Changes at the antibody interface with a DUF1871 family protein from Acidiphilium

The target is a DUF1871 family protein from Acidiphilium; the sequence used may be only one domain of it. The binder is an antibody Fv, a heavy-chain and a light-chain variable domain. Nothing here was measured at the bench: the structures are computed, and each effect was called from how a structure prediction model rated the interface. Residues are numbered sequentially along each chain as shown.

Target sequence: MTTDNEAISRLRKTVSDILWNDWDPIGISSFSNARDEYDAYVIPICRLLAARPDQAAIYDELVHLAQDIIGLDTVDADSTSKAARKLYLLTV

Starting design: VH: QVQLQESGPGLVKPSETLSLTCTVSGGLSSSNHWSWIRQPPGKGLEWIGYIDYSGRTDYNPSLRSRVTISVDTSKNQFSLKLSSVTAADTAVYYCARVEVDIDEASFTLDIWGQGTMVTVSS VL: DIQMTQSPSSLSASVGDRVTITCQASQDIYDYLNWYQQKPGKAPKLLIYDASNLQTGVPSRFSGSGSGTDFTFTISSLQPEDIATYYCQQTLERHLTFGLGTKVDIK

Co-folded model of the target and the binder:
């Protein structure tokens, strides 16, 4: 019940919300029963953010997750750029 | 309404430390950052750095070695110390609120103090 | 560091004129650019954020456009109270940089 634990939980929830609402590379955010689809990426992204990367590095990681891990042929640059921006601002 | 007011000595001797305080009427919101900016006479704006509520700082790399920004949440104040000053540090010093809005994806200096002139002279 | 180049450094225009100021970034900054107004003897004031969004309370004669490296700030009909220096600022990176400013005077 430390201030650090509360901050980590808030960060994870905020990252989860951004991945679902803004990124959503599969295009399934209208289906609430799929809400956990991107949960596996939350902790890895929080670790990336702890290094205070630039926005381009965050963008590249989201593309990697979409193309190499999820297996998508193409990625919507606008939604990925928006998600990367919001994630970057969490580190400011 | 949030208002910012700079205070501190207007005259500082070369090699000494410039020290300023910004008092935030309406309180230091934990969701904002707090920044110092300076402007030499007749010249443009130079960002010095900002601090968040928890004390984490980001500094202009060109000033990093001489700058310390700190926050005193009990007094609703944040401060600037600039060490080893020279005449080149003569400027109007402003404090400002940094608004970072995750939902709007915006990053602004939305409220400024009136500024205080600091002259570095023997 | 991202460098911001403003043009012109100064201009004089008549009341009612359309005034255009440009800002060029040394790299792609998407639309992460703000515009500030500084009237003589006063602190800067935020006018426009993220290239084109008008801050609350700012008159509609002020506008901004552009993305990438090239940005434009426009006053559609210059008023006497618009005498000021105007600054652009990039916010792509956490260490902020301002343009050198454009001084606008009335003829």

In the starting model, the antibody sat on the target's C-terminal helix and tail (Ser81 to Val92) and on a nearby loop around Arg52. Heavy-chain His33 hydrogen-bonded to the backbone of target Val92 and, with Tyr50, lay against that residue. Heavy-chain Asp58 formed a salt bridge with target Arg52, while Arg56 sat near the same arginine despite the like charge. In CDR-H3, Val100, Ile102 and Phe107 covered target Leu89 and its neighbors. On the light chain, Tyr32 and Thr91 met target Arg85, and Arg94 reached Arg52, Tyr88 and Thr91.

Each trial was compared with the parent, the best design so far. Changes were carried forward only when the result ranked better.

Trial 1. Flag on heavy-chain Arg56 to Ser, light-chain Leu92 to Asp and light-chain Arg94 to Trp: possible affinity loss, predicted to be large. In the parent, light-chain Arg94 hydrogen-bonded to target Thr91 and lay along Arg52 and Tyr88; heavy-chain Arg56 also touched Arg52, and Leu92 made only light contact. The model gave the variant no reliable placement, so its new contacts cannot be read. Trp lacks arginine's hydrogen-bonding capacity, which may have contributed, but the three changes cannot be separated.

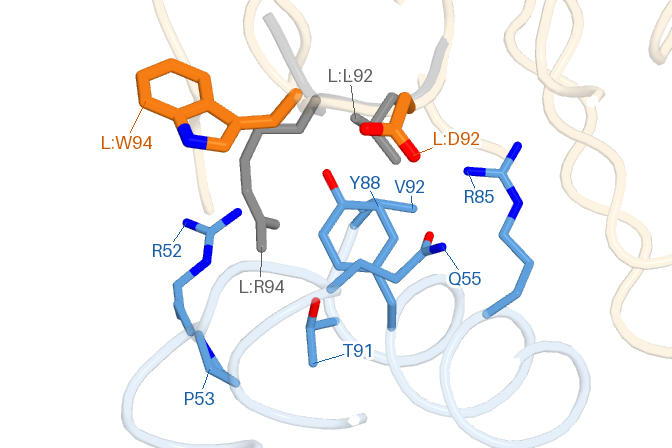
Close-up of light-chain Arg94 to Trp and Leu92 to Asp near target Arg52, Gln55, Arg85, Tyr88 and Thr91, with old side chains gray, new ones orange and target residues blue. The close-ups each come from a single predicted structure, whose polar contacts are dashed; the text counts only contacts that most of the models share.

Trial 2. Consequence of heavy-chain Asp103 to Val, heavy-chain Ala105 to Arg and light-chain Leu92 to Met: preserved binding, by prediction. Val103 stayed at the edge of target Lys86, as Asp103 had. Arg105 gained fuller contact with Lys82, Arg85 and Lys86, and Met92 settled on Gln55 with a backbone hydrogen bond to Arg85. The extra contact may have been offset by placing a positive arginine among positive target residues.

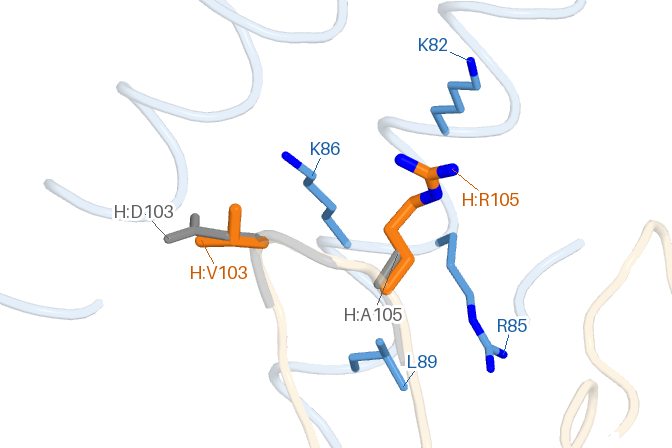
Close-up of heavy-chain Ala105 to Arg and Asp103 to Val near target Lys82, Arg85, Lys86 and Leu89.

Trial 3. There was reason to expect that heavy-chain Thr57 to Ser, heavy-chain Asp58 to Leu and light-chain Tyr30 to Asn would make binding to the target neither stronger nor weaker. Leu58 has no charge, so the salt bridge to target Arg52 was gone. Ser57 and Asn30 kept the slight contacts of their predecessors. Elsewhere, heavy-chain Val100 moved onto Val92, light-chain Tyr32 hydrogen-bonded to Gln55, and the backbone of Leu92 bonded to Tyr88. These gains may have compensated for the lost salt bridge.

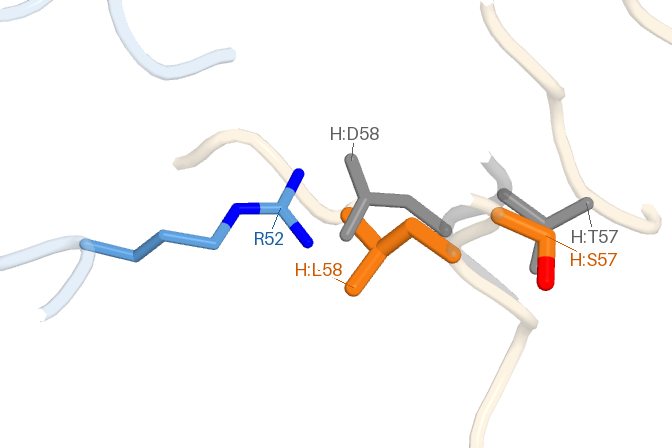
Close-up of heavy-chain Asp58 to Leu and Thr57 to Ser near target Arg52.

Trial 4. Heavy-chain His33 to Tyr, light-chain Thr91 to Tyr and light-chain Arg94 to Trp might render the binder far less potent than the parent at binding the target, the prediction suggested. The parent's His33 held the backbone of target Val92, Thr91 bonded to Arg85 through both backbone and side chain, and Arg94 made its network around Arg52, Tyr88 and Thr91. Again the variant had no dependable pose. Tyr is much bulkier than Thr and may have crowded position 91, but no single change can be blamed.

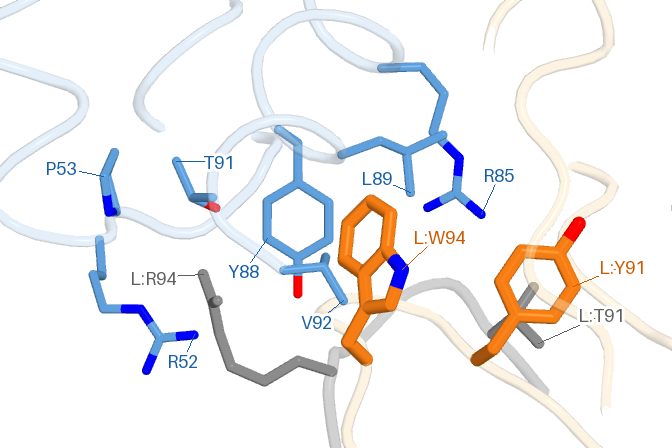
Close-up of light-chain Arg94 to Trp and Thr91 to Tyr, laid onto the earlier design's pose, near target Arg52, Arg85, Tyr88 and Thr91.

Trial 5. What light-chain Leu92 to Tyr did, basically, was boost binding, according to the prediction. Leu92, in CDR-L3, had only grazed target Gln55, Arg85 and Tyr88; Tyr92 lay firmly against Gln55. On the heavy chain, Val100 gained contact with Val92 while Tyr50 lost it. A larger aromatic side chain probably covers this spot better than leucine. This was the only change, so the gain belongs to it, and Tyr92 entered the parent.

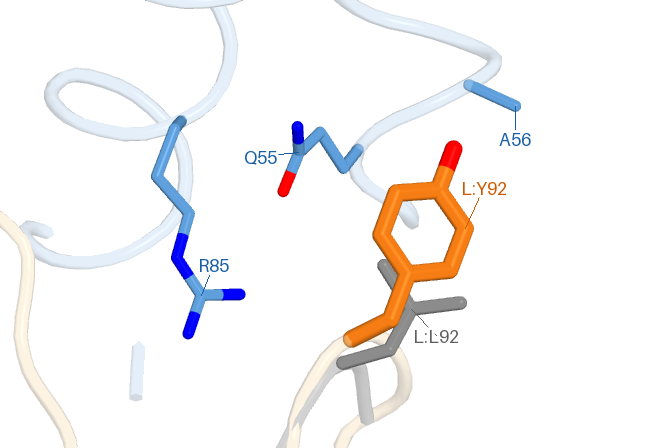
Close-up of light-chain Leu92 to Tyr near target Gln55, Ala56 and Arg85.

Trial 6. Flag on heavy-chain Phe107 to Met, light-chain Glu93 to Ile and light-chain Arg94 to Met: possible affinity loss, again predicted to be large. In the new parent, the Arg94 side chain hydrogen-bonded to Thr91 and to the backbones of Arg52 and Pro53. Met94 only skimmed Tyr88 and Val92. Met107 kept Val92 but lost Leu89, Ile93 found no lasting contact, and the Asp58 salt bridge disappeared. Methionine's inability to replace arginine's hydrogen bonds is a likely part of the loss.

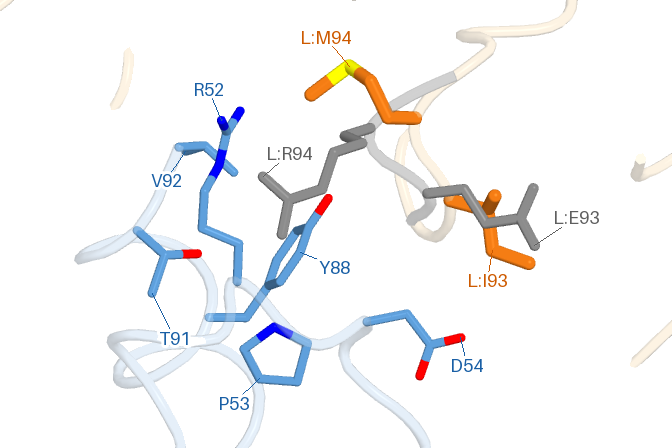
Close-up of light-chain Arg94 to Met and Glu93 to Ile near target Arg52, Pro53, Tyr88 and Thr91.

Trial 7. Consequence of light-chain Arg94 to Gln: weakened binding, by prediction. Gln94 still rested on target Tyr88, but the hydrogen bonds to Arg52, Pro53, Tyr88 and Thr91 were all missing. Glutamine is polar but shorter than arginine, which probably limited its reach. With nothing else changed, this trial tied the loss to position 94.

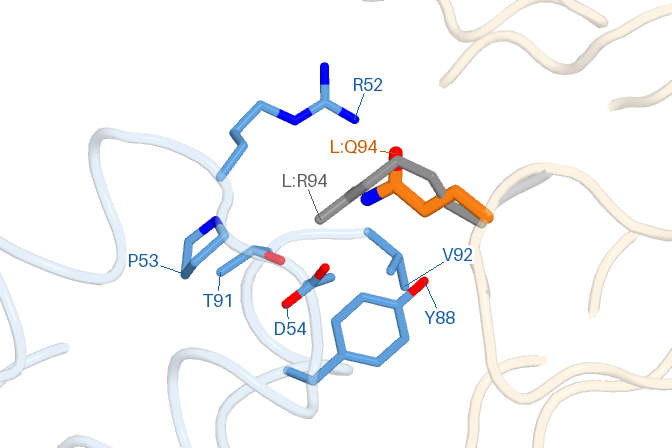
Close-up of light-chain Arg94 to Gln near target Arg52, Pro53, Tyr88 and Thr91.

Trial 8. There was reason to expect that heavy-chain Ala105 to Glu, heavy-chain Phe107 to Leu and light-chain Tyr30 to Ser would make binding neither stronger nor weaker. Glu105 lay against target Lys82, Arg85 and Lys86, with a backbone hydrogen bond to Arg85. Leu107 kept Val92 but gave up Leu89, and Ser30 lost the faint contact with Ser81. Tyr50 regained Val92 as Val100 left it. Glutamate's negative charge suits this basic patch and may have balanced the smaller Leu107.

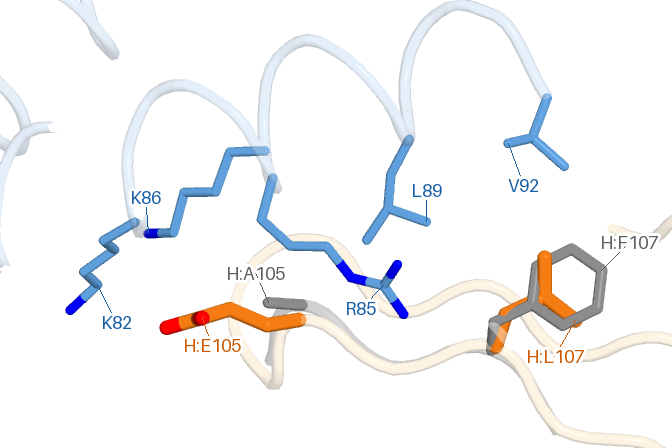
Close-up of heavy-chain Ala105 to Glu and Phe107 to Leu near target Lys82, Arg85, Lys86, Leu89 and Val92.

Trial 9. Light-chain Tyr30 to Val, Tyr92 to Asn and Arg94 to Lys might render the binder less potent than the parent at binding the target, as modelled. Val30 still brushed target Ser81, and Asn92 exchanged its broad contact with Gln55 for a hydrogen bond. Lys94 kept a positive charge near Arg52 and the backbone bond to Tyr88, but none of arginine's side-chain hydrogen bonds. Positive charge alone therefore seems a poor substitute for arginine, though Asn92 may share the blame.

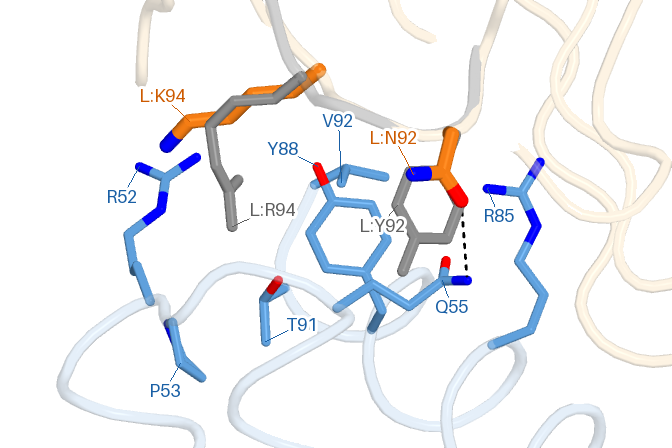
Close-up of light-chain Arg94 to Lys and Tyr92 to Asn near target Arg52, Gln55, Arg85, Tyr88 and Thr91.

Trial 10. What heavy-chain Val100 to Ile, light-chain Asn53 to Thr and light-chain Thr91 to Val did, basically, was boost binding, in the model's estimate. Ile100 covered target Leu89 and Val92, as Val100 had. Val91 lost the side-chain hydrogen bond to Arg85 but kept the backbone one, and residue 53 touched nothing before or after. Heavy-chain Tyr50 returned to Val92, and the backbone of Tyr92 bonded to Arg85. Isoleucine's slightly larger greasy surface may have helped, but the credit cannot be divided. All three changes joined the parent.

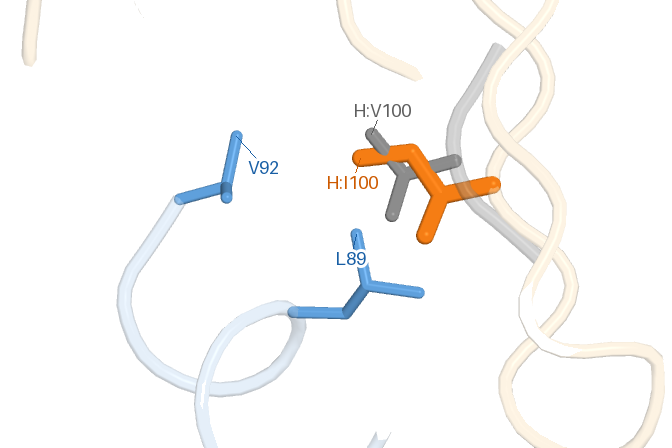
Close-up of heavy-chain Val100 to Ile near target Leu89 and Val92.

Trial 11. Flag on light-chain Tyr32 to Glu, Tyr92 to Asp and Arg94 to Leu: possible affinity loss, with a large drop predicted. Glu32 gained a salt bridge with target Arg85. Asp92 kept its backbone bond to Arg85 but lost Gln55, while Leu94 rested on Tyr88 and Val92 without any of arginine's hydrogen bonds. Heavy-chain Phe107 also came away from Val92. One new salt bridge apparently could not repay those losses.

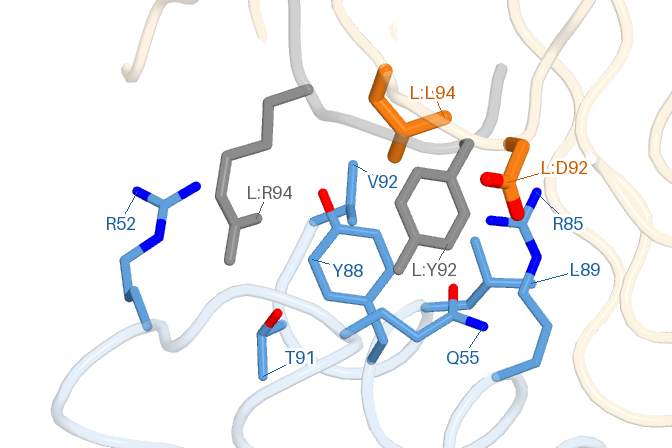
Close-up of light-chain Arg94 to Leu and Tyr92 to Asp near target Arg52, Gln55, Arg85, Tyr88 and Thr91.

Trial 12. Consequence of heavy-chain Ile102 to Val: preserved binding, by prediction. Val102, in CDR-H3, stayed against target Lys86 and Leu90 but lost Leu89, and neighboring Ala105 lost Lys86. Valine is only slightly smaller and equally greasy, which probably explains the small effect.

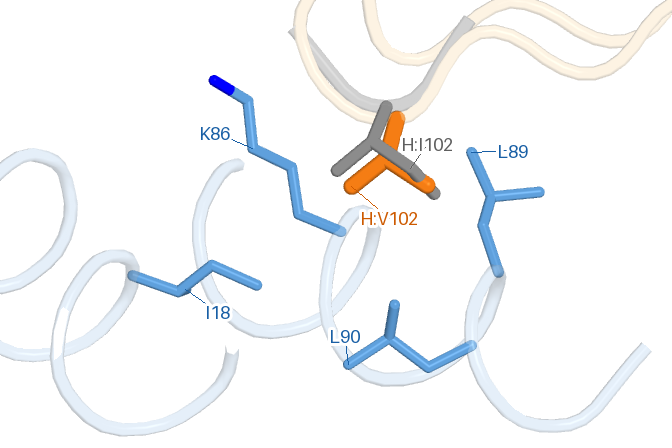
Close-up of heavy-chain Ile102 to Val near target Lys86, Leu89 and Leu90.

Trial 13. There was reason to expect that heavy-chain Arg56 to Val would make binding neither stronger nor weaker. Arg56, in CDR-H2, had placed its positive charge near that of target Arg52; Val56 made only slight contact there, and Tyr50 again left Val92. Relief from the like charge may have offset the reduced contact.

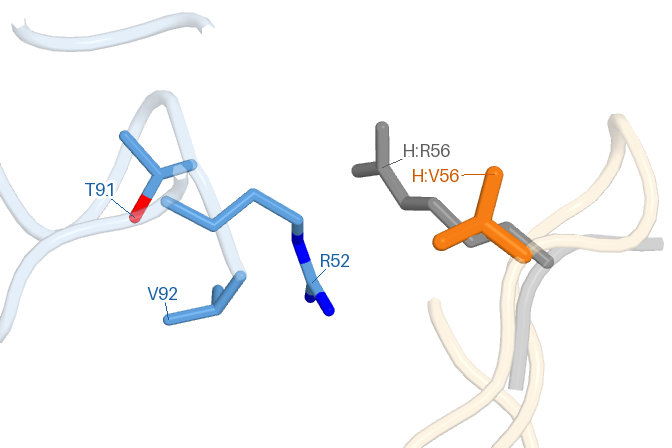
Close-up of heavy-chain Arg56 to Val near target Arg52, Thr91 and Val92.

Trial 14. Heavy-chain Asp103 to Glu, heavy-chain Ala105 to Gly and light-chain Glu93 to Asn might render the binder more potent than the parent at binding the target, the prediction indicated. Asp103 had offered target Lys86 a backbone hydrogen bond; Glu103 made a salt bridge to it, though near the like charge of Asp22. Gly105 swapped contact with Lys82 and Lys86 for a backbone bond to Arg85, and Asn93 stayed at the fringe of Tyr88. Ile102 and Phe107 lost some greasy contact. Glutamate's longer side chain may explain the salt bridge, but the gain belongs to the set, which was carried forward.

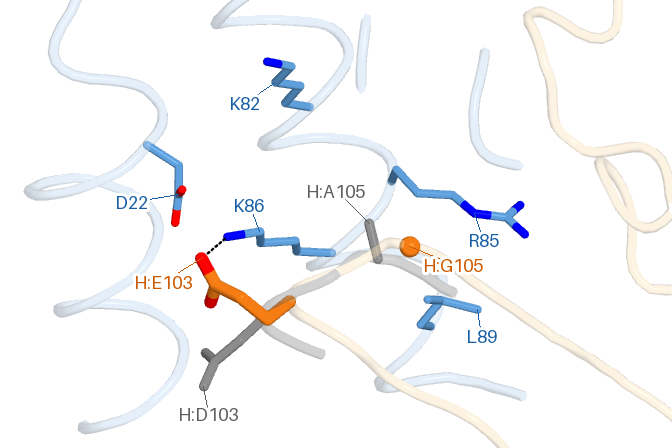
Close-up of heavy-chain Ala105 to Gly and Asp103 to Glu near target Asp22, Lys82, Arg85, Lys86 and Leu89.

Trial 15. What heavy-chain Asp58 to Tyr, heavy-chain Ile102 to Thr and light-chain Tyr92 to Phe did, basically, was reduce binding, and by a wide margin, in the prediction. Tyr58 lost the salt bridge to target Arg52, and Thr102 made only faint contact with Lys86 and Leu89. Phe92 kept both of Tyr92's contacts, with Gln55 and Arg85. Polar Thr102 may suit this greasy area poorly, but the contacts do not settle which change mattered most.

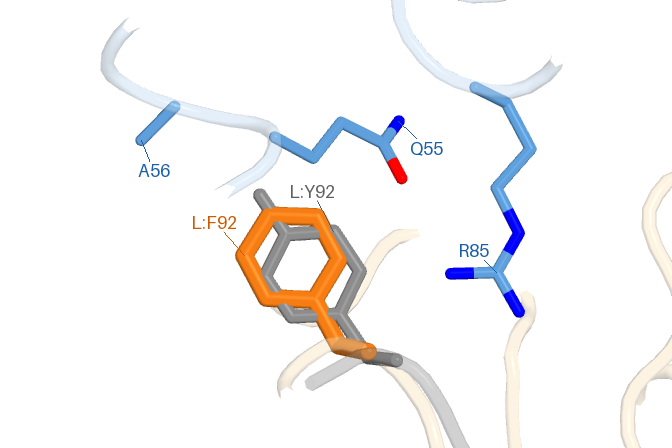
Close-up of light-chain Tyr92 to Phe near target Gln55, Ala56 and Arg85.

The best design overall was therefore the parent left by trial 14, predicted to be far better than the start. It carried heavy-chain Ile100, Glu103 and Gly105, and light-chain Thr53, Val91, Tyr92 and Asn93.

Final design: VH: QVQLQESGPGLVKPSETLSLTCTVSGGLSSSNHWSWIRQPPGKGLEWIGYIDYSGRTDYNPSLRSRVTISVDTSKNQFSLKLSSVTAADTAVYYCARVEIDIEEGSFTLDIWGQGTMVTVSS VL: DIQMTQSPSSLSASVGDRVTITCQASQDIYDYLNWYQQKPGKAPKLLIYDASTLQTGVPSRFSGSGSGTDFTFTISSLQPEDIATYYCQQVYNRHLTFGLGTKVDIK

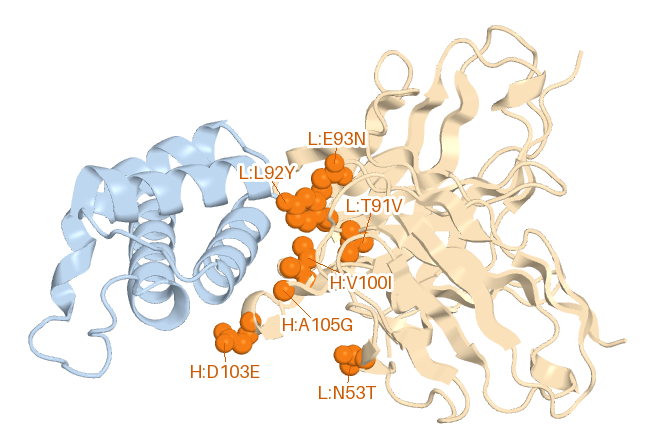
The whole final complex, with the target pale blue, the binder pale orange and the side chains that differ from the start shown as orange spheres.

What this target wants, as far as the predictions go, is first of all an arginine at light-chain 94. Six trials replaced it and all ranked worse; Gln did so alone, while Trp (twice), Met, Lys and Leu came with other changes. The position favors a long side chain that can make several hydrogen bonds around target Arg52, Pro53 and Thr91. Next to it, light-chain 92 favors Tyr, which beat Leu on its own; Asn, Asp and Phe appeared only in losing groups, so their own effects remain open.

Against the target's Leu89, Leu90 and Val92, the predictions favor greasy side chains from CDR-H3: Ile at 100, Ile or Val at 102, and Phe at 107, where Leu was tolerated in a group. Thr102 and Met107 are doubtful, having appeared only in losing groups. For the basic patch of Lys82, Arg85 and Lys86, Glu at heavy-chain 103 looks useful, while 105 accepted Arg or Glu without clear change and Gly in a winning set.

Around target Arg52, heavy-chain Asp58 offers a sensible opposite charge, yet Leu58 was tolerated in one group, so the salt bridge does not look essential. Heavy-chain 56 tolerated Val. His33 is best left alone until it is tested singly, since its only replacement came in a group that fared far worse. Above all, the predictions advise against giving up the light-chain Arg94 hydrogen bonds for bulk, grease or charge alone.